The target was a putative PIN family toxin from a toxin-antitoxin system of Candidatus Uhrbacteria: MAQPPRVILDTSVIIAGLISPHGGSAKVIQACCRGTLLCAVSDSTGDEISRNIDKVGGGVLPGYRALLSSGLGVVNPTSSAVDSFTSFTDPDDAHLLAACDEWEADYLVSLNRKHLLGNERAQSSVRARIITPKKLIEGLGL

The starting design was a 64-residue minibinder with two helices: DRRELRRLKKLLRYVEDLEYDLEEEVKSDPNNPEAQEMLRRVRRFKRALKRLIRKMERKIEEEQ

Predicted starting complex, target first:
């Protein structure tokens, strides 16, 4: 039997989907909840969506916690693994590449144009295709 | 503390990247009301996040 595609979600995609429930990022999150995608985040993504952020965006942190409760996976790459990726992208984003490698992701879904999308070094470092929510939806017929 | 401030600044960077992408989407398809609404919400979120960051920076400076 074919397994669902394995997808790592970037912090930007989670924020976008929780802020705007009708956009492409939200559609990807909904596919995660339905099980048409097998989805995970790095442990650093939880740190980036802290309790203090809720005071700013009204519902982002509670929304994220609800997403985790729905069965979203969490990947905990070692510090050594993360460090091995710091030369391929911004050091603050290296945890995403390490998570993709450890979890054998098929896709890394992101809106980060500066450091991930169009970054050939980052793309060459992992098997996962680094892709936008829109292109993932189009490519998989979500 | 300084770890929370760093996380907020990293989040601001993600929000600014999202804002840039939505600005380009709105320019390329001006008849997309969902993209326009999302851009408005992202900008509101960005402004609130910047205010929180400035508040925390002042608090940290006062403790030093």
């Amino acid at each position: 039997m074919a397994q669902p595609p394995r997808v790592i979600l970037d912090t930007s995609v989670i924020i976008a989907g929780l802020i705007s429930p009708h956009g492409g990022s939200a559609k990807v999150i909904q596919a995660c909840c339905r099980g048409t995608l097998l989805c995970a985040v790095s442990d650093s993504t939880g740190d980036e969506i802290s309790r203090n952020i809720d005071k700013v965006g009204g519902g982002v942190l509670p929304g994220y916690r609800a997403l985790l409760s729905s069965g979203l996976g969490v990947v905990n790459p070692t510090s050594s693994a993360v460090d091995s990726f710091t030369s391929f992208t911004d050091p603050d984003d290296a945890h995403l590449l390490a998570a993709c490698d450890e979890w054998e992701a098929d896709y890394l879904v992101s809106l980060n144009r500066k450091h991930l999308l169009g970054n050939e070094r980052a793309q060459s470092s992992v098997r996962a295709r680094i892709i936008t929510p829109k292109k993932l939806i189009e490519g998989l017929g979500l | 503390d300084r770890r929370e401030l760093r996380r907020l600044k990293k989040l601001l960077r993600y929000v600014e990247d999202l804002e840039y992408d939505l600005e380009e989407e709105v320019k390329s398809d001006p008849n997309n009301p969902e993209a326009q609404e999302m851009l408005r919400r992202v900008r509101r979120f960005k402004r609130a996040l910047k205010r929180l960051i400035r508040k925390m920076e002042r608090k940290i400076e006062e403790e030093q």

The site on the target offered mixed chemistry. Its I15, A16, I19, I53 and V56 supplied nonpolar surface, next to a loop containing G57 and G58. Its D47, E48, D90, D92 and D93 carried negative charge, while R51 and K55 were positive.

All structures and binding outcomes here were computed, and none was measured in an experiment. Each candidate added one or more swaps to the working design, meaning the best sequence so far. Below, residues belong to the binder unless marked as the target's.

## Candidate 1: R41K/A48R

The R41K/A48R change seemed to help predicted binding. The starting design could not be placed reliably on the target, but this candidate could. On helix 2, K41 lay against target I19 and R48 against target V56. Lysine and arginine both have hydrocarbon stems that can cover nonpolar side chains, which may have helped here, though neither swap was tested alone. Both entered the working design.

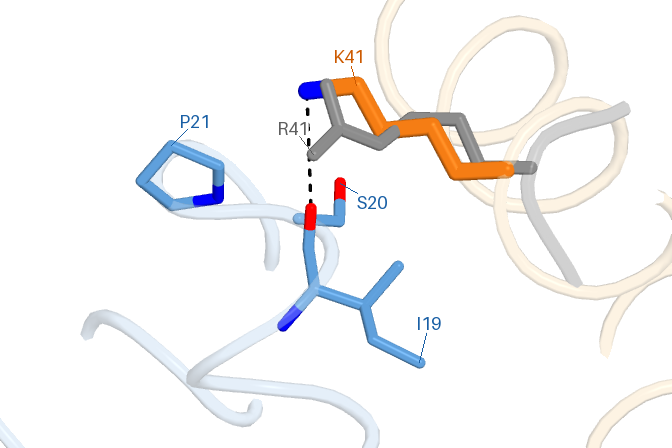
R41K near target I19, S20 and P21, with the old side chain in gray, the new one in orange and target residues in blue. In every panel, a dashed line is a polar contact in that particular model; the text counts only contacts that most of the models share.

## Candidate 2: Y14F/L49M/L52M

As a result of Y14F/L49M/L52M, predicted affinity decreased. Y14 had rested on target T11 and S12, L49 on target V56, and L52 on target K55 and V56. With the tyrosine's hydroxyl removed and both leucines replaced by more flexible methionines, the binder no longer had a dependable placement. There were no new contacts to show which swap was responsible, and all were dropped.

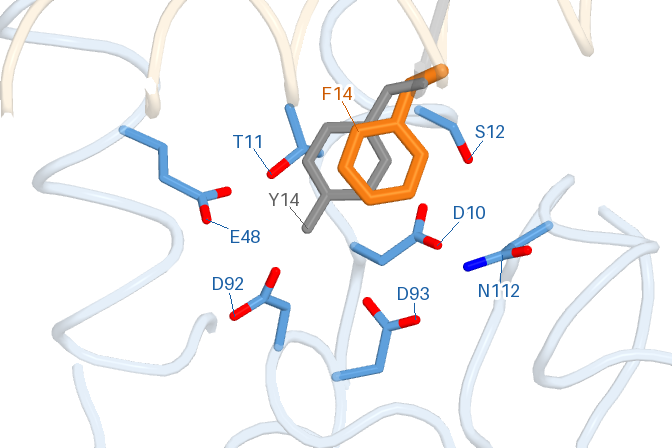
Y14F among target D10, T11, S12, E48, D92, D93 and N112.

## Candidate 3: E4Q/L8N/L52E

In complex with the target, the E4Q/L8N/L52E variant was predicted to bind less favorably than the working design. E4 had formed a salt bridge with target R51, L8 had touched target N52, and L52 had covered target K55 and V56. The swaps neutralized the first and made the other two polar, and the binder's position became uncertain. Lost charge pairing or lost nonpolar cover could have been the cause. The working design stood.

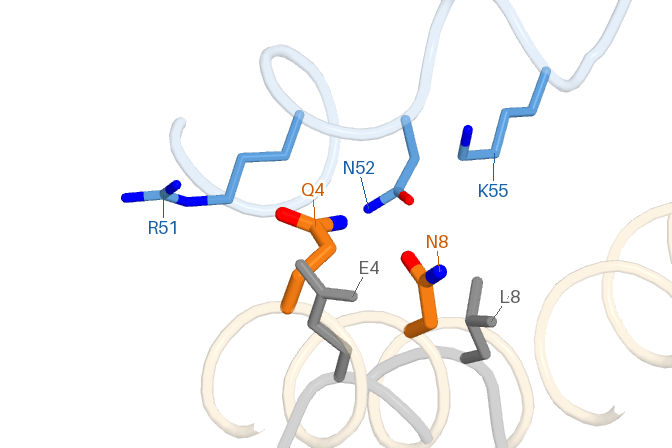
E4Q and L8N beside target R51, N52 and K55.

## Candidate 4: E25D

E25D made essentially no difference to predicted engagement of the target. This helix 1 position had no lasting contact with the target as either glutamate or aspartate. Shortening the side chain while keeping its charge presumably left the interface undisturbed, and the swap was not kept.

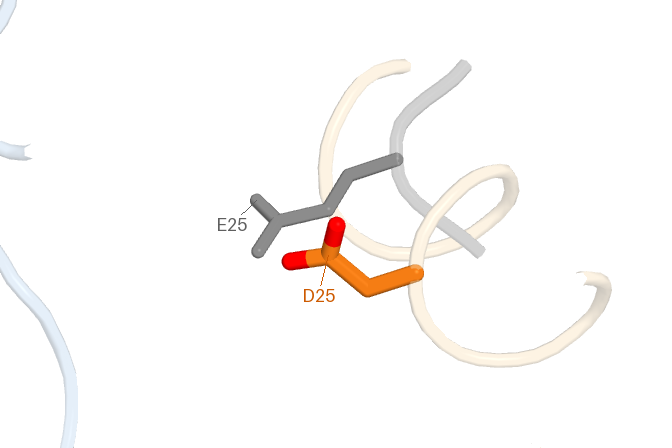
E25D, with no target residue near enough to draw.

## Candidate 5: E4M/K10Q/R48M

The E4M/K10Q/R48M change seemed to hurt predicted binding. It took the charge from E4, which had paired with target R51, and from R48, which had leaned on target V56. It also replaced K10, which had made a salt bridge with target E48 and a hydrogen bond to the backbone of target D92. No trustworthy arrangement of the complex emerged, so the effects could not be separated. The candidate was set aside.

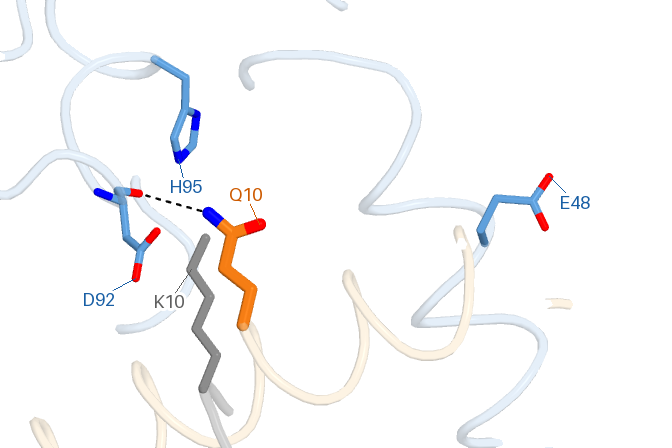
K10Q with target E48, D92 and H95.

## Candidate 6: L18I

With L18I, predicted affinity increased sharply. L18, on helix 1, had touched target A16 and L111. Isoleucine kept those contacts and also reached target S12 and I15, while nearby D21 settled against target L111.

Leucine and isoleucine are the same size, but isoleucine branches closer to the backbone. The gain therefore probably came from a shape that fitted this largely nonpolar patch more closely. L18I joined the working design.

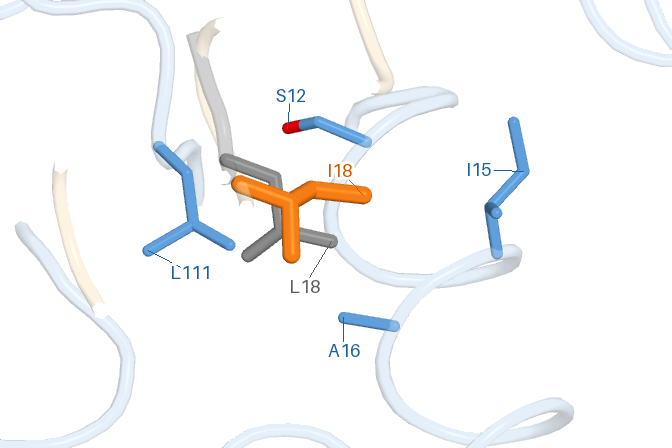
L18I amid target S12, I15, A16 and L111.

## Candidate 7: R48K

In simulations of the complex, the R48K variant was predicted to bind less favorably than the working design. Arginine had both rested against target V56 and donated a hydrogen bond to its backbone. Lysine preserved the packing and the positive charge but lost the bond. This suggested that the reach and geometry of arginine's guanidinium group mattered more than charge alone, and R48 stayed.

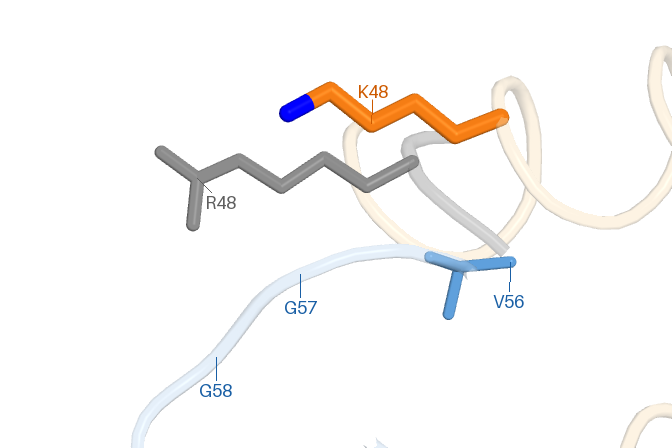
R48K next to target V56, G57 and G58.

## Candidate 8: V15Y/M38L

The computed outcome of V15Y/M38L was a large improvement in engagement of the target. V15 had made no consistent contact, whereas the larger tyrosine reached target I15 and V56. On helix 2, M38 had touched target S20 and G23, and leucine instead met target I19 and S20.

The neighbors adjusted too. Y14 picked up target I15, K41 hydrogen bonded to the backbone of target I19, and F45 traded target I53 and V60 for G58. Both swaps plausibly buried more nonpolar surface, though their shares of the gain were unknown. Both were carried forward.

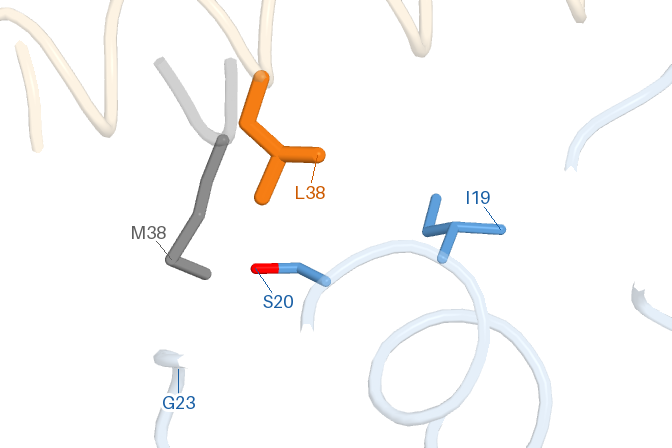
M38L alongside target I19, S20 and G23.

## Candidate 9: K10L/E34V/R48E

The K10L/E34V/R48E change appeared to weaken modelled binding. L10 still lay against target E48 and D92 but could not form lysine's salt bridge with E48. V34 lost touch with target H22. Glutamate at binder position 48 only grazed target V56, without arginine's backbone hydrogen bond.

Elsewhere, R13 let go of target D92 and F45 of target G58, while E4 gained a salt bridge with target K55 and L11 met target N52. The loss could not be pinned on one swap, and none was kept.

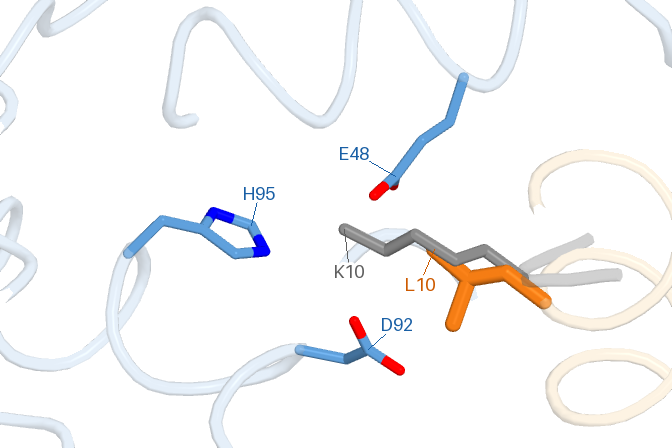
K10L near target E48, D92 and H95.

## Candidate 10: L11M/L49V

As a result of L11M/L49V, expected affinity fell. Each position kept its partner, with M11 on target I53 and V49 on target V56. Farther away, E4 lost a hydrogen bond to target N52 and gained a salt bridge with target K55, and K41 lost its bond to the backbone of target I19. The new shapes may have nudged the helices, but the direct contacts did not explain the result. Both leucines stayed.

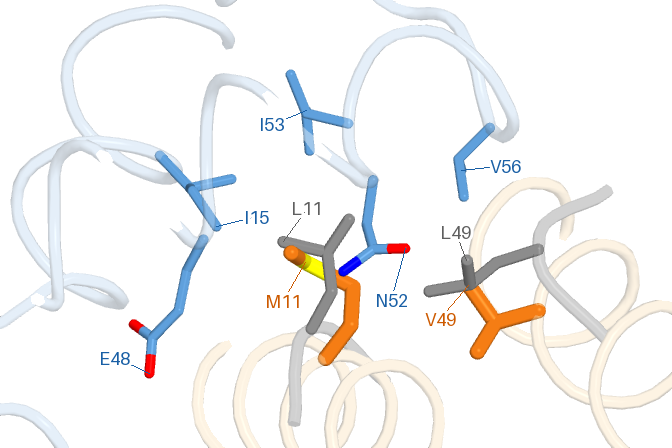
L11M and L49V with target I15, E48, N52, I53 and V56.

## Candidate 11: D21A/R48F/L52E

Modelled with the target, the D21A/R48F/L52E variant was expected to bind far less favorably than the working design. A21 still touched target L111, but F48 kept none of arginine's hold on target V56. E52 lost leucine's contact with target K55, despite having a complementary charge.

The losses spread, separating E4 from target N52 and Y15 from target V56, and ending K10's packing against target E48. The far end of helix 2 may have been steadying the wider interface. The swaps were discarded.

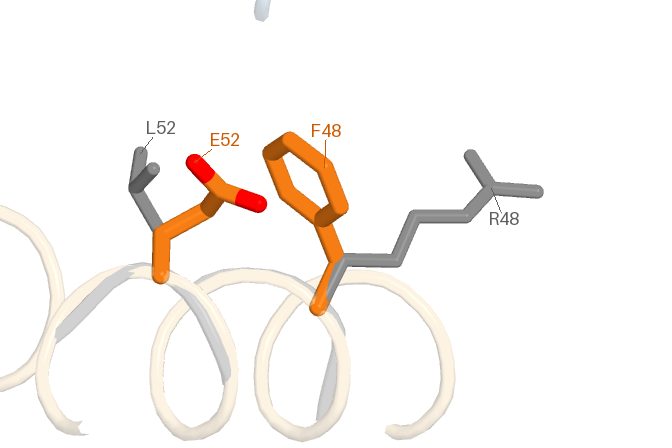
R48F and L52E, with the old binder overlaid on the new pose and no target residue close enough to draw.

## Candidate 12: R13E/D17A/R48M

The predicted outcome of R13E/D17A/R48M was a loss of engagement. R13 had formed salt bridges with target D90, D92 and D93. Glutamate, which those acids would be expected to repel, paired with target K114 instead. A17 stayed against target L111, and M48 stayed against target V56 without the backbone hydrogen bond.

K10 also switched from target E48 to D93, L11 gained target N52, and E4 lost its bond to that asparagine. The charge reversal and the loss of R48 were both plausible causes, and the working design was unchanged.

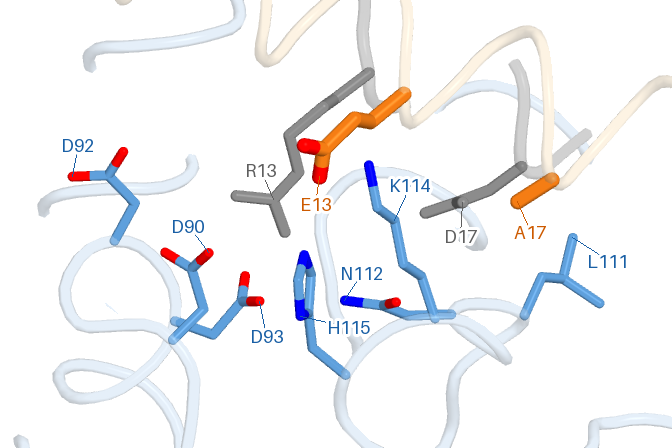
R13E and D17A among target D90, D92, D93, L111, N112, K114 and H115.

## Candidate 13: R7Y/K10L/Y14A

The R7Y/K10L/Y14A change seemed to help modelled binding. R7 had only brushed target D47, while tyrosine lay across target D47, E48 and R51. L10 gave up lysine's salt bridge but remained against target E48 and D92. A14 kept target T11 and S12, losing the old tyrosine's contacts with target I15 and E48, including a hydrogen bond to the latter.

E4 gained a salt bridge with target R51 and L11 met target N52, while R13 released target D92 and both K41 and F45 lost contacts with target I19. Broader packing near the start of helix 1 may have outweighed the lost bonds, since even charged residues offer carbon surface to a ring. The swaps were adopted together, with no way to credit just one.

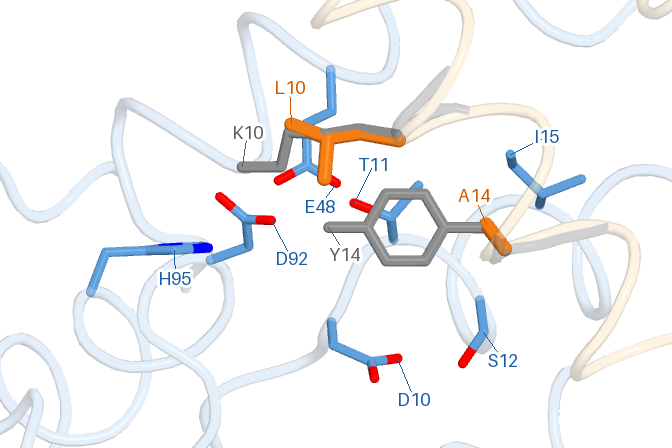
Y14A and K10L beside target D10, T11, S12, I15, E48, D92 and H95.

## Candidate 14: F45Y

With F45Y, predicted affinity dropped steeply. F45 had nestled against target V56, G57 and G58, where the glycines let a ring approach the backbone closely. Tyrosine found no stable contact, and the binder took up a different pose. The added hydroxyl probably lacked either room or a hydrogen bond partner in the original arrangement. F45 was retained.

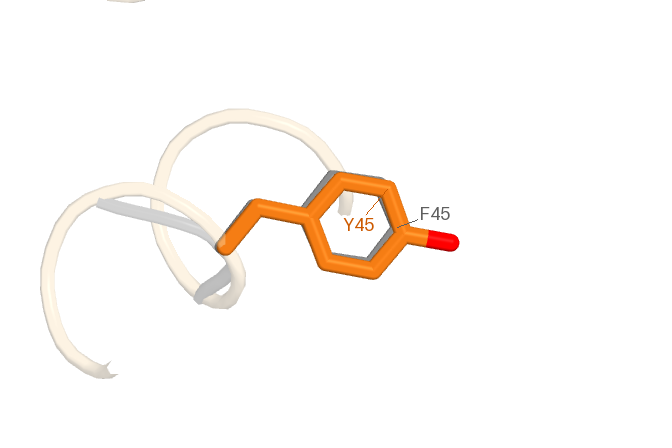
F45Y, with the old binder superimposed on the new pose and no target residue within drawing range.

## Candidate 15: L11M/L38I

In the computed complex, the L11M/L38I variant was predicted to bind less favorably than the working design. M11 kept target N52 and I53 and added a backbone hydrogen bond with target E48, while I38 touched target I19 and S20 as leucine had. However, Y15 lost target I53, and E4 exchanged its hydrogen bond to target N52 for a salt bridge with target K55.

The same E4 exchange had accompanied L11M in candidate 10, hinting that methionine disturbed this stretch of helix 1, although it was never tested alone. Neither swap was kept.

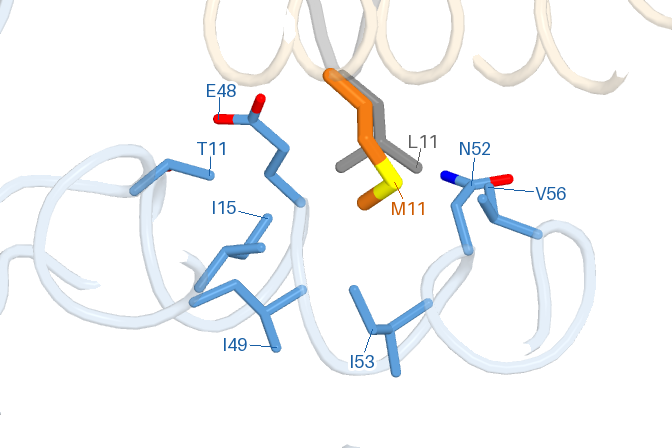
L11M surrounded by target T11, I15, E48, I49, N52, I53 and V56.

## Candidate 16: D17N/E34V

D17N/E34V left predicted engagement about the same. N17 lay against target L111 and N112 just as aspartate had, and V34 took over glutamate's contact with target H22. Neither contact appeared to depend on a negative charge. With no clear gain, the working design stayed as it was.

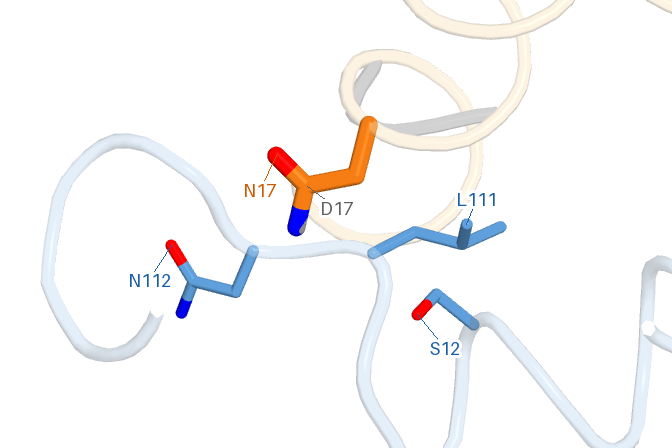
D17N near target S12, L111 and N112.

## Candidate 17: L8M/Y15H/E34S

The L8M/Y15H/E34S change seemed to hurt predicted binding badly. Y15 had covered target I15, I53 and V56, but the smaller, more polar histidine only skimmed target I19. Position 8 went from resting on target N52 to a faint contact with target K55, and S34 lost target H22.

The binder shifted, with E4 leaving target R51 and N52 for K55, and R6 moving from target D92 to E48. Uncovering the nonpolar patch was a likely contributor, though the other swaps may have shared the blame. The candidate was dropped.

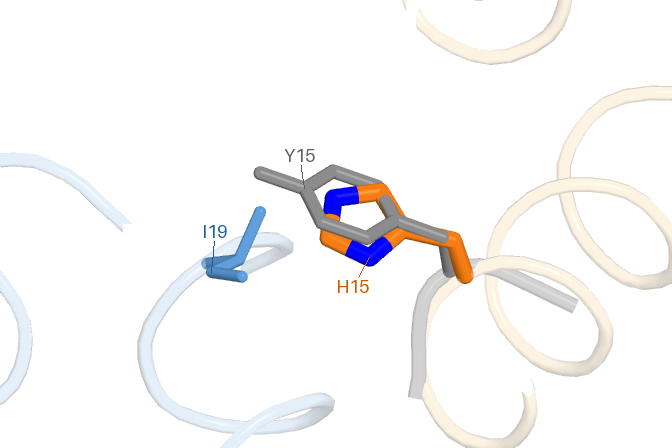
Y15H and target I19, with the old binder laid over the new pose.

## The final design and what the target wanted

Candidate 13 was the best design overall, with far better predicted binding than the start. It carried R7Y/K10L/Y14A/V15Y/L18I/M38L/R41K/A48R, and its interface was modelled with confidence.

Its sequence was: DRRELRYLKLLLRAYEDIEYDLEEEVKSDPNNPEAQELLRKVRRFKRRLKRLIRKMERKIEEEQ

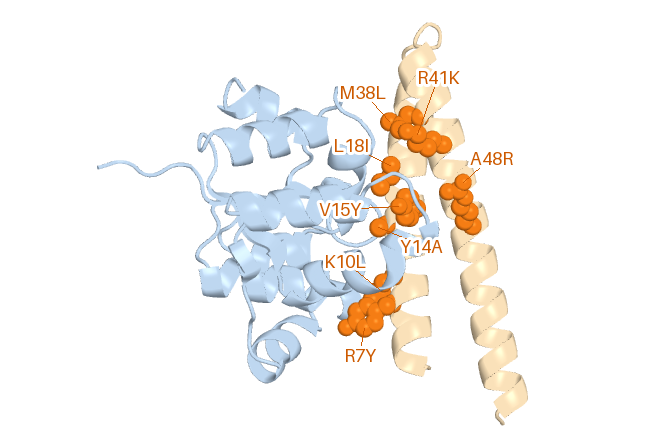
The whole final complex, with the target in pale blue, the binder in pale orange and side chains that differ from the start as orange spheres.

The predictions favored a closely fitted nonpolar center. On helix 1, that meant isoleucine at 18 against target S12, I15 and A16, the clearest gain from a single swap. It also meant a large aromatic at 15 over target I15, I53 and V56, with leucine at 11 nearby. On helix 2, they favored phenylalanine at 45 against the target's glycine loop and arginine at 48 bonded to the backbone of target V56. Leucines at 38, 49 and 52 completed that face, though their evidence came from combined swaps.

Around the center, the favored design matched charges, with E4 facing target R51, R6 facing target D92, and R13 facing target D90 and D93. Packing also suited the charged surface, where an aromatic at 7, leucine at 10 and a small residue at 14 did well as a set. Positions 17, 25 and 34 tolerated some change.

The predictions argued most directly against adding a hydroxyl at 45 or replacing the arginine at 48, even with lysine. With less certainty, they also argued against methionine at 11, histidine at 15 and a negative charge at 13 or 52.